Substitutions in a minibinder against 6-hydroxy-3-succinoylpyridine hydroxylase

The target is a 6-hydroxy-3-succinoylpyridine hydroxylase protein from Gammaproteobacteria, or possibly one domain of it, and the binder is an 80-residue minibinder.

Target sequence: MDLSSRSLQPLRTIAYIDGYNLYYSALTRSRFKWLDIRQLLEQVILSSAPNPAFELLAVKFFTAPILGRYASDPLSPDRQRRYHNALAFAPSGPTEVIYGYHATTVKKARLLEDCKLARVMVLEEKQTDVNIGLHMYRDATHGRVDQIVLVSNDSDLAPALTMLKYDFPDIVRGLLLPSRERSNRRSGQLDALANWTRRQLKEDELASAQLPRSITNRKGKPILKPEAW

Starting binder: METNLERIVRLLAEAQRKYFENYALVKAIRKAIVYIVRSGKAFSDEQAERVAELLRERIASPGGLKEEDIEEILRILFGN

A model of the two together, with the target as the first chain:
């Protein structure tokens, strides 16, 4: 417990989730997709941060709507919408979903087999990095946060952490690298900018932080876990 | 040197790690830690030792640590 910097007061904490980074790093091809993100974070921050006294004031989940025309499964947008709706009524408390968008880009790339140039279509998530960085910095500027927790391994977020470190040195910067595998290869730019880092999401933590199979919305109607999840 | 407040908070955080699958208990422990820290109170050696003994005994019991044990810890610390 680090009581030397902000002793005698709980840390007002906001978490910033890079949604697609979390999905592809920890959730894809798993049984843990119906995740109560707030519950997971409360457990992980308590077990990982040097100061266990915190209040998780907000969870901001940054993502983009699935483009149905590029989805391998046409029901993927429905499953995503259902999940986002469920997060609003989670037993642990609400999660704020913040949308960017997907775009298609044609790029020239060399084929691995023969090094010839080919034109390839790349589906890219747009605005998520900018939204995460702006929200972290704005929340710091408003003076109502003592700790930020970033859930991402995307080094493109390093400038945001750098600015927070210089402009708000008393704000604790927590980092959760969303991998199920322990890896020292992830001790890059983000790690160097964080006050503390959690390097793995354990399967038992993911398993214990699942949403209920049925969640009741404001109107009393059920939101059901997708069968494919 | 660790203060009694720091000791109590450390013991509660350690207990939480043993019960991470019990979300209701984890929430109760986390709320207690926040309340204890926010109080700014200087706790006596007797209070800290009673909390330590209670935690040790209830963790070792067949039923384990429960939410009502957290309420009892708060009574020891705040006289409720």
């Amino acid at each position: 417990m680090d009581l030397s910097s902000r002793s005698l007061q709980p840390l007002r904490t906001i978490a910033y989730i890079d949604g697609y980074n979390l999905y592809y790093s920890a959730l894809t091809r798993s049984r843990f997709k119906w995740l109560d993100i707030r519950q997971l974070l409360e457990q992980v921050i308590l077990s990982s941060a040097p100061n266990p006294a915190f209040e998780l004031l907000a969870v901001k989940f940054f993502t983009a709507p699935i483009l149905g025309r590029y989805a391998s499964d046409p029901l993927s947008p429905d499953r995503q919408r259902r999940y986002h709706n469920a997060l609003a009524f989670a037993p642990s408390g609400p999660t704020e979903v913040i949308y960017g968008y997907h775009a298609t880009t044609v790029k020239k790339a060399r084929l691995l087999e023969d090094c010839k140039l080919a034109r390839v279509m790349v589906l890219e998530e747009k605005q998520t990095d900018v939204n995460i960085g702006l929200h972290m910095y704005r929340d710091a500027t408003h003076g109502r946060v003592d700790q930020i927790v970033l859930v991402s391994n995307d080094s493109d977020l390093a400038p945001a952490l750098t600015m927070l470190k210089y402009d708000f040195p008393d704000i604790v910067r927590g980092l959760l690298l969303p991998s199920r595998e322990r890896s020292n290869r992830r001790s890059g730019q983000l790690d160097a900018l964080a006050n503390w880092t959690r390097r793995q999401l354990k399967e038992d933590e993911l398993a214990s932080a699942q949403l209920p199979r049925s969640i009741t919305n404001r109107k009393g109607k059920p939101i059901l876990k997708p069968e494919a999840w | 040197m660790e203060t009694n407040l720091e000791r109590i908070v450390r013991l509660l955080a350690e207990a939480q790690r043993k019960y991470f699958e019990n979300y209701a208990l984890v929430k109760a422990i986390r709320k207690a830690i926040v309340y204890i820290v926010r109080s700014g109170k200087a706790f006596s050696d007797e209070q800290a030792e009673r909390v330590a003994e209670l935690l040790r005994e209830r963790i070792a019991s067949p039923g384990g640590l429960k939410e009502e044990d957290i309420e009892e810890i708060l009574r020891i610390l705040f006289g409720n």

The site on the target combines a strand (A53, F54, E55), adjoining loops (L8, Q9, P10, P52) and a polar, mostly helical surface (Q39, E42, Q43, S47, D204, S208). The starting binder lays its first helix against target L3, L46, S47 and P52, while the following loop reaches Q43, D204 and S208. Its second helix runs from target Q39 and S92 across the strand to P10. All structures and outcomes here are computed predictions, untested by experiment.

Each round is compared with the parent sequence, meaning the best design so far. Substitutions always refer to the binder.

Round 1. R38F is predicted to weaken binding. In the parent, this second-helix arginine rests against target P10 and forms a salt bridge with target E55. Phenylalanine could cover a proline but cannot pair with a carboxylate, so the lost charge is a plausible cause. The variant has no reliable bound pose in which to check this, and R38 stays.

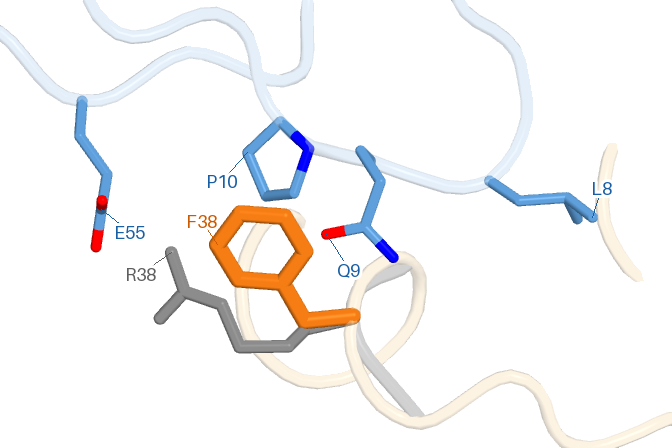
R38F, overlaid on the parent's pose near target L8, Q9, P10 and E55, with the old side chain gray, the new one orange and target residues blue. Dashes in these pictures mark polar contacts in a single prediction; the text counts only contacts that most of the models share.

Round 2. V37I also weakens predicted binding. Binder V37, on the second helix, nestles among target L8, Q9, P10 and A53. Isoleucine keeps the hydrophobic, branched character and adds just one carbon, which suggests that there is little spare room here, although its own contacts are uncertain. Valine is retained.

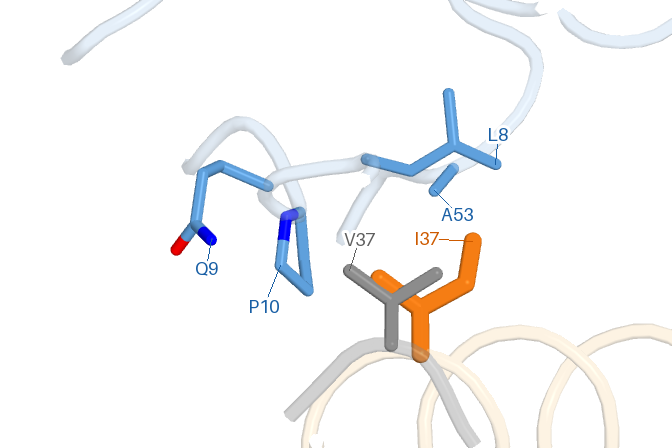
V37I beside target L8, Q9, P10 and A53.

Round 3. With V9K, binding is expected to weaken. The first-helix valine lies against the ring of target P52, a natural partner for a compact nonpolar group. A long, charged lysine probably suits that surface less well, though the variant cannot be placed with confidence. The parent sequence stands.

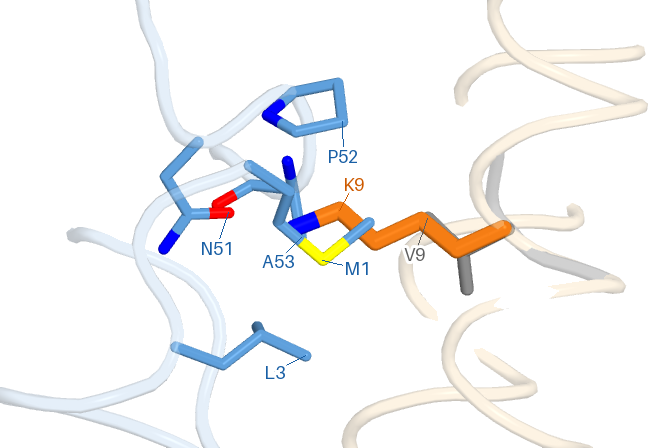
V9K on the parent's pose, with target M1, L3, N51, P52 and A53.

Round 4. E6P+R38W is predicted to weaken binding and is dropped. Binder E6 touches target L3 from the first helix, which proline could distort. Tryptophan at 38, like the earlier phenylalanine, cannot keep the salt bridge to target E55. Neither new side chain has a dependable placement, and either could be responsible.

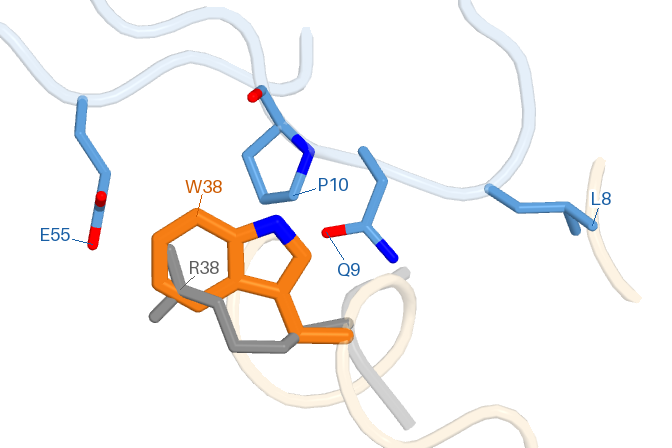
R38W superimposed on the parent's pose, near target L8, Q9, P10 and E55.

Round 5. Modelled binding weakens with R30D+V34E. On the parent's second helix, R30 contacts target E42 and F54, and V34 contacts target P10 and E55. Both substitutions would bring a carboxylate toward a target glutamate, so repulsion is a reasonable inference, though the resulting pose is uncertain. Neither is kept.

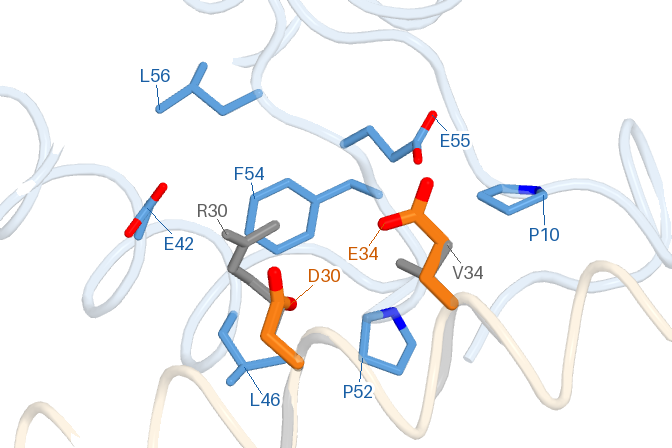
R30D+V34E on the parent's pose, with target P10, E42, L46, P52, F54, E55 and L56.

Round 6. V26Y+I33L is predicted to weaken binding, leaving the parent unchanged. Both positions are on the second helix, where V26 has no consistent target partner and I33 meets target A53. Tyrosine adds considerable bulk and leucine moves the side-chain branch. Either might disturb the fit, but without a trustworthy pose the contacts cannot explain the loss.

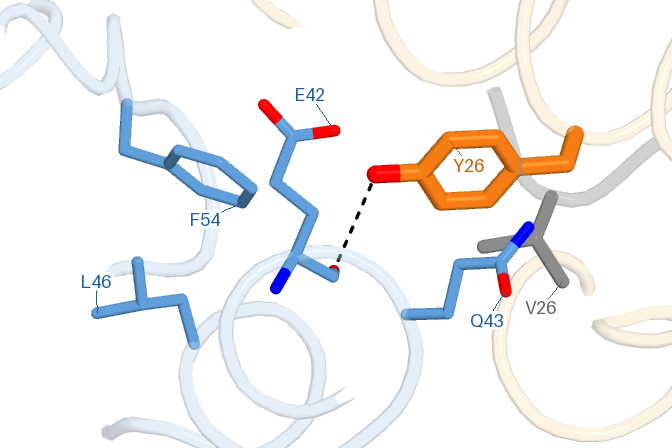
V26Y with target E42, Q43, L46 and F54.

Round 7. V37K weakens computed binding and is set aside. It puts a flexible, charged side chain where valine fits against target L8, Q9, P10 and A53. The lysine's position is unresolved, but since isoleucine also loses, size may matter here as well as polarity.

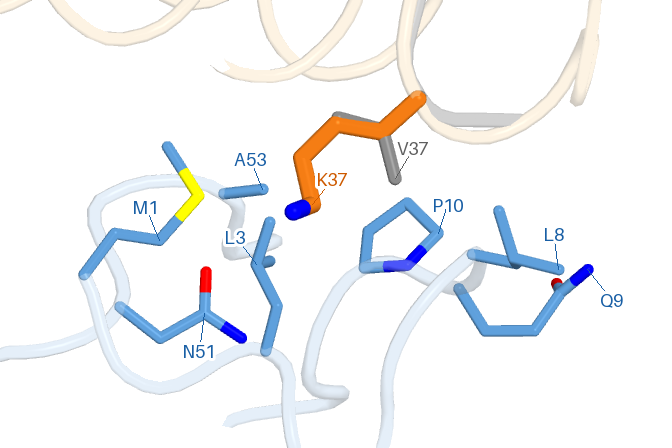
V37K overlaid on the parent's pose, among target M1, L3, L8, Q9, P10, N51 and A53.

Round 8. The pair V26I+R30E is predicted to weaken binding and is not carried forward. Isoleucine enlarges a binder residue with no stable contact, while glutamate replaces the arginine next to target E42 and F54. An acid near E42 may again be unfavorable, but the pose is doubtful and, as in round 5, a second substitution clouds the cause.

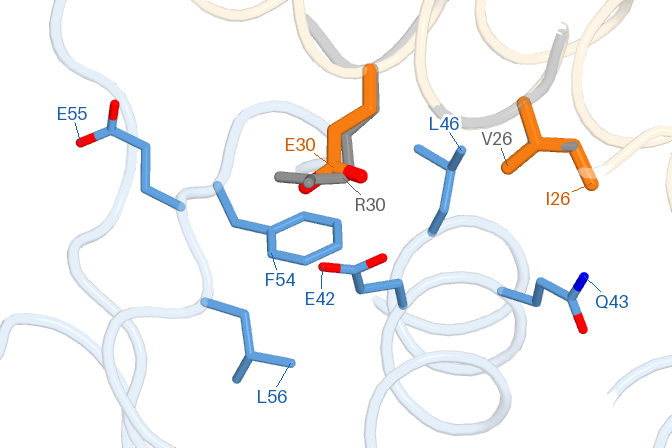
V26I+R30E on the parent's pose, with target E42, Q43, L46, F54, E55 and L56.

Round 9. For V37E, the prediction is weaker binding, so valine stays. No convincing pose emerges, but a carboxylate would presumably pay to shed water against target L8, P10 and A53. Larger hydrophobic, positive and negative replacements have now all lost, pointing to a preference for something small and nonpolar.

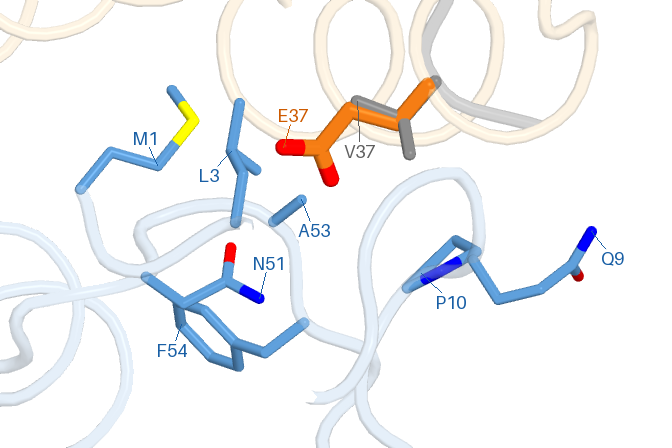
V37E on the parent's pose, beside target M1, L3, Q9, P10, N51, A53 and F54.

Round 10. R30K is predicted to weaken binding and is discarded. Lysine preserves the positive charge near target E42, so charge alone does not seem to account for what binder position 30 contributes. It lacks arginine's flat, hydrogen-bonding end group, which could matter beside target F54, but its contacts cannot be assigned reliably.

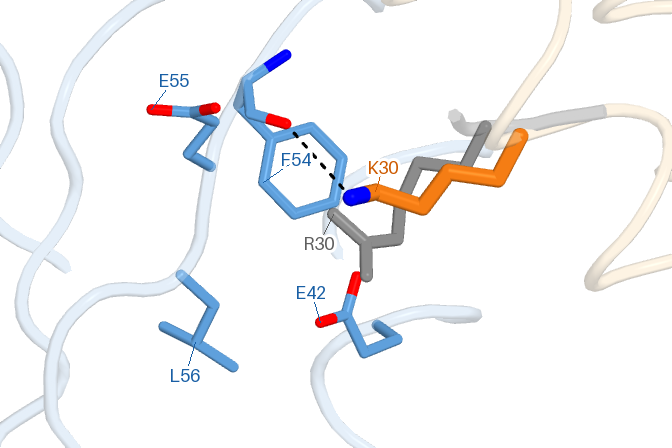
R30K with target E42, F54, E55 and L56.

Round 11. Binding is expected to weaken with I33F. The parent's isoleucine sits against target A53, whose small side chain lets the second helix approach the strand closely. An aromatic ring might hold them apart, though the modelled complex is too uncertain to show it. Isoleucine remains, consistent with round 6, where leucine is part of a losing pair.

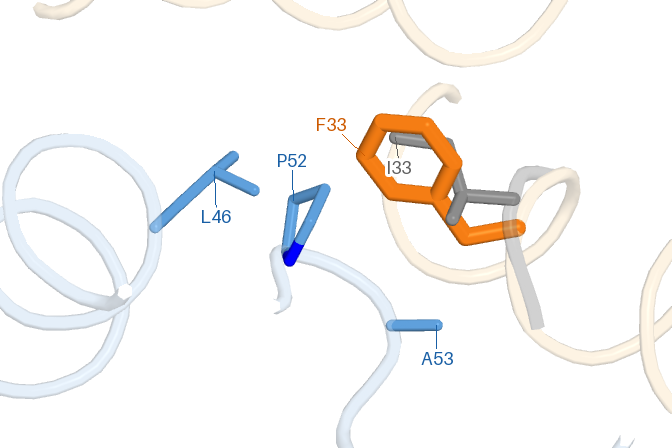
I33F superimposed on the parent's pose, near target L46, P52 and A53.

Round 12. E6F+V9W is predicted to weaken binding, and the parent is kept. These first-helix positions originally touch target L3 and P52, respectively. Large aromatics offer more nonpolar surface, yet no well-defined complex results. Together with V9K, this hints that position 9 prefers a compact residue, although E6F may share the blame.

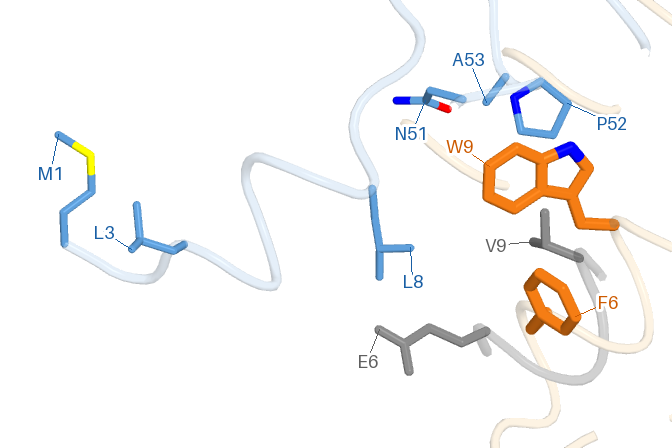
E6F+V9W with target M1, L3, L8, N51, P52 and A53.

Round 13. Q16K+E21K is predicted to strengthen binding. On the first helix, Q16 lies against target L46; K16 keeps that contact, reaches target S47 and donates a hydrogen bond to the backbone of target Q43. In the binder's loop, K21 touches target S208 just as E21 does, but the reversed charge may better suit a region containing target D204 and E205. The contributions cannot be separated, and both lysines enter the new parent sequence.

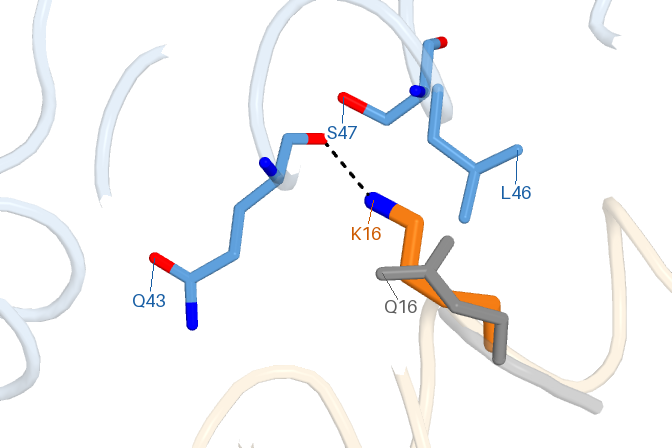
Q16K beside target Q43, L46 and S47.

Round 14. R17H+Y23H weakens predicted binding relative to this new parent. Binder R17, on the first helix, now has no persistent contact, and H17 only grazes target S47. On the second helix, Y23 lies against target Q39, E42 and S92 and hydrogen-bonds to E42. The shorter H23 stays against Q39 and instead hydrogen-bonds to it and to the backbone of target S208. Binder F20 also loses its backbone hydrogen bond to target Q43. The new bonds apparently fail to repay these losses, so R17 and Y23 stay.

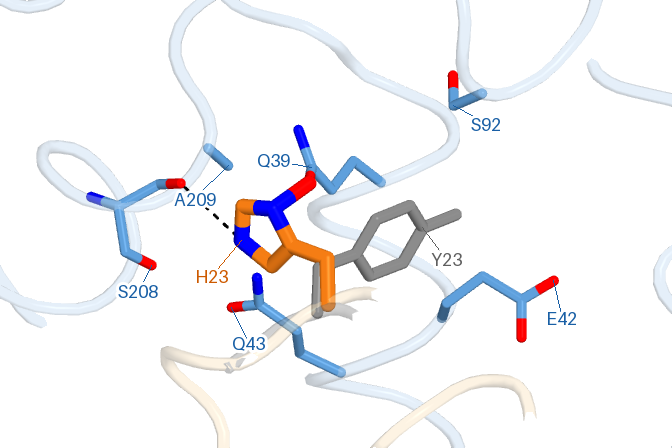
Y23H among target Q39, E42, Q43, S92, S208 and A209.

Round 15. R30N is predicted to strengthen binding greatly and is adopted. In the parent, R30 contacts target E42 and F54, with a salt bridge to the former and a hydrogen bond to the latter's backbone. N30 keeps only the packing against F54, so its own contacts do not explain the gain. Elsewhere, binder K16 shifts its hydrogen bond from the backbone of target Q43 to that of E42 and leaves target L46, while binder R17 meets target S47 and binder Y23 meets target Q43. A short, neutral residue may let the helices settle more favorably, in a way that lysine or an acid would not, although those were tried on the earlier parent.

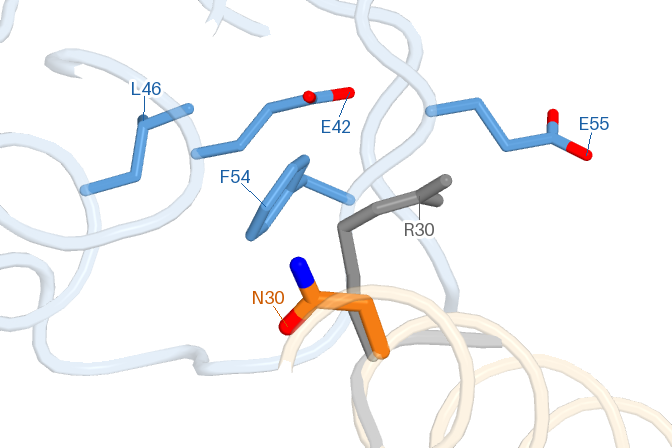
R30N with target E42, L46, F54 and E55.

The best design overall carries Q16K+E21K+R30N. It is predicted to bind far more strongly than the starting binder, and its interface is modelled with confidence.

Final binder: METNLERIVRLLAEAKRKYFKNYALVKAINKAIVYIVRSGKAFSDEQAERVAELLRERIASPGGLKEEDIEEILRILFGN

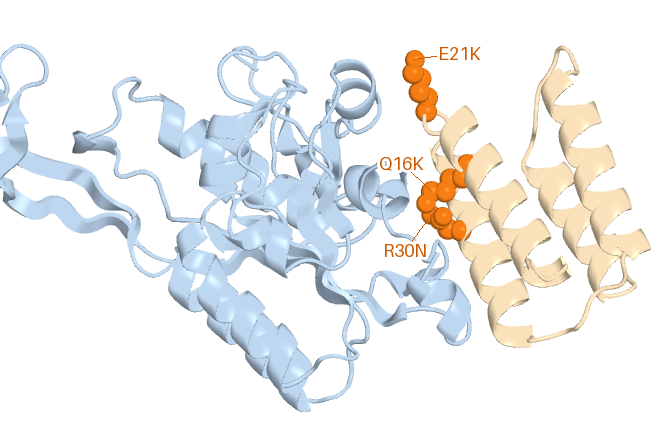
The whole final complex, with the target pale blue, the binder pale orange and the side chains from Q16K+E21K+R30N as orange spheres.

Along the target's strand and proline-bearing loops, the predictions favor compact nonpolar binder residues: V9 and A13 on target P52, I33 on P52 and A53, V34 on P10 and E55, and V37 among L8, Q9, P10 and A53. Extra bulk or charge fares poorly wherever it is tried in this group, most clearly at 37. At the edge of this patch, binder R38 pairs with target E55 and is preferred over an aromatic.

On the polar surface, the predictions favor binder K16 and K21, supported only as a pair, with K16 bonding to the target backbone and K21 resting on target S208. They also favor keeping binder Y23, which hydrogen-bonds to target E42, and the backbone bond from binder F20 to target Q43. Binder R17 and V26 add contacts with target S47 and Q43, respectively. Between the two surfaces, binder position 30 does best as a small, neutral asparagine against target F54; lysine is disfavored there, and acids probably are too.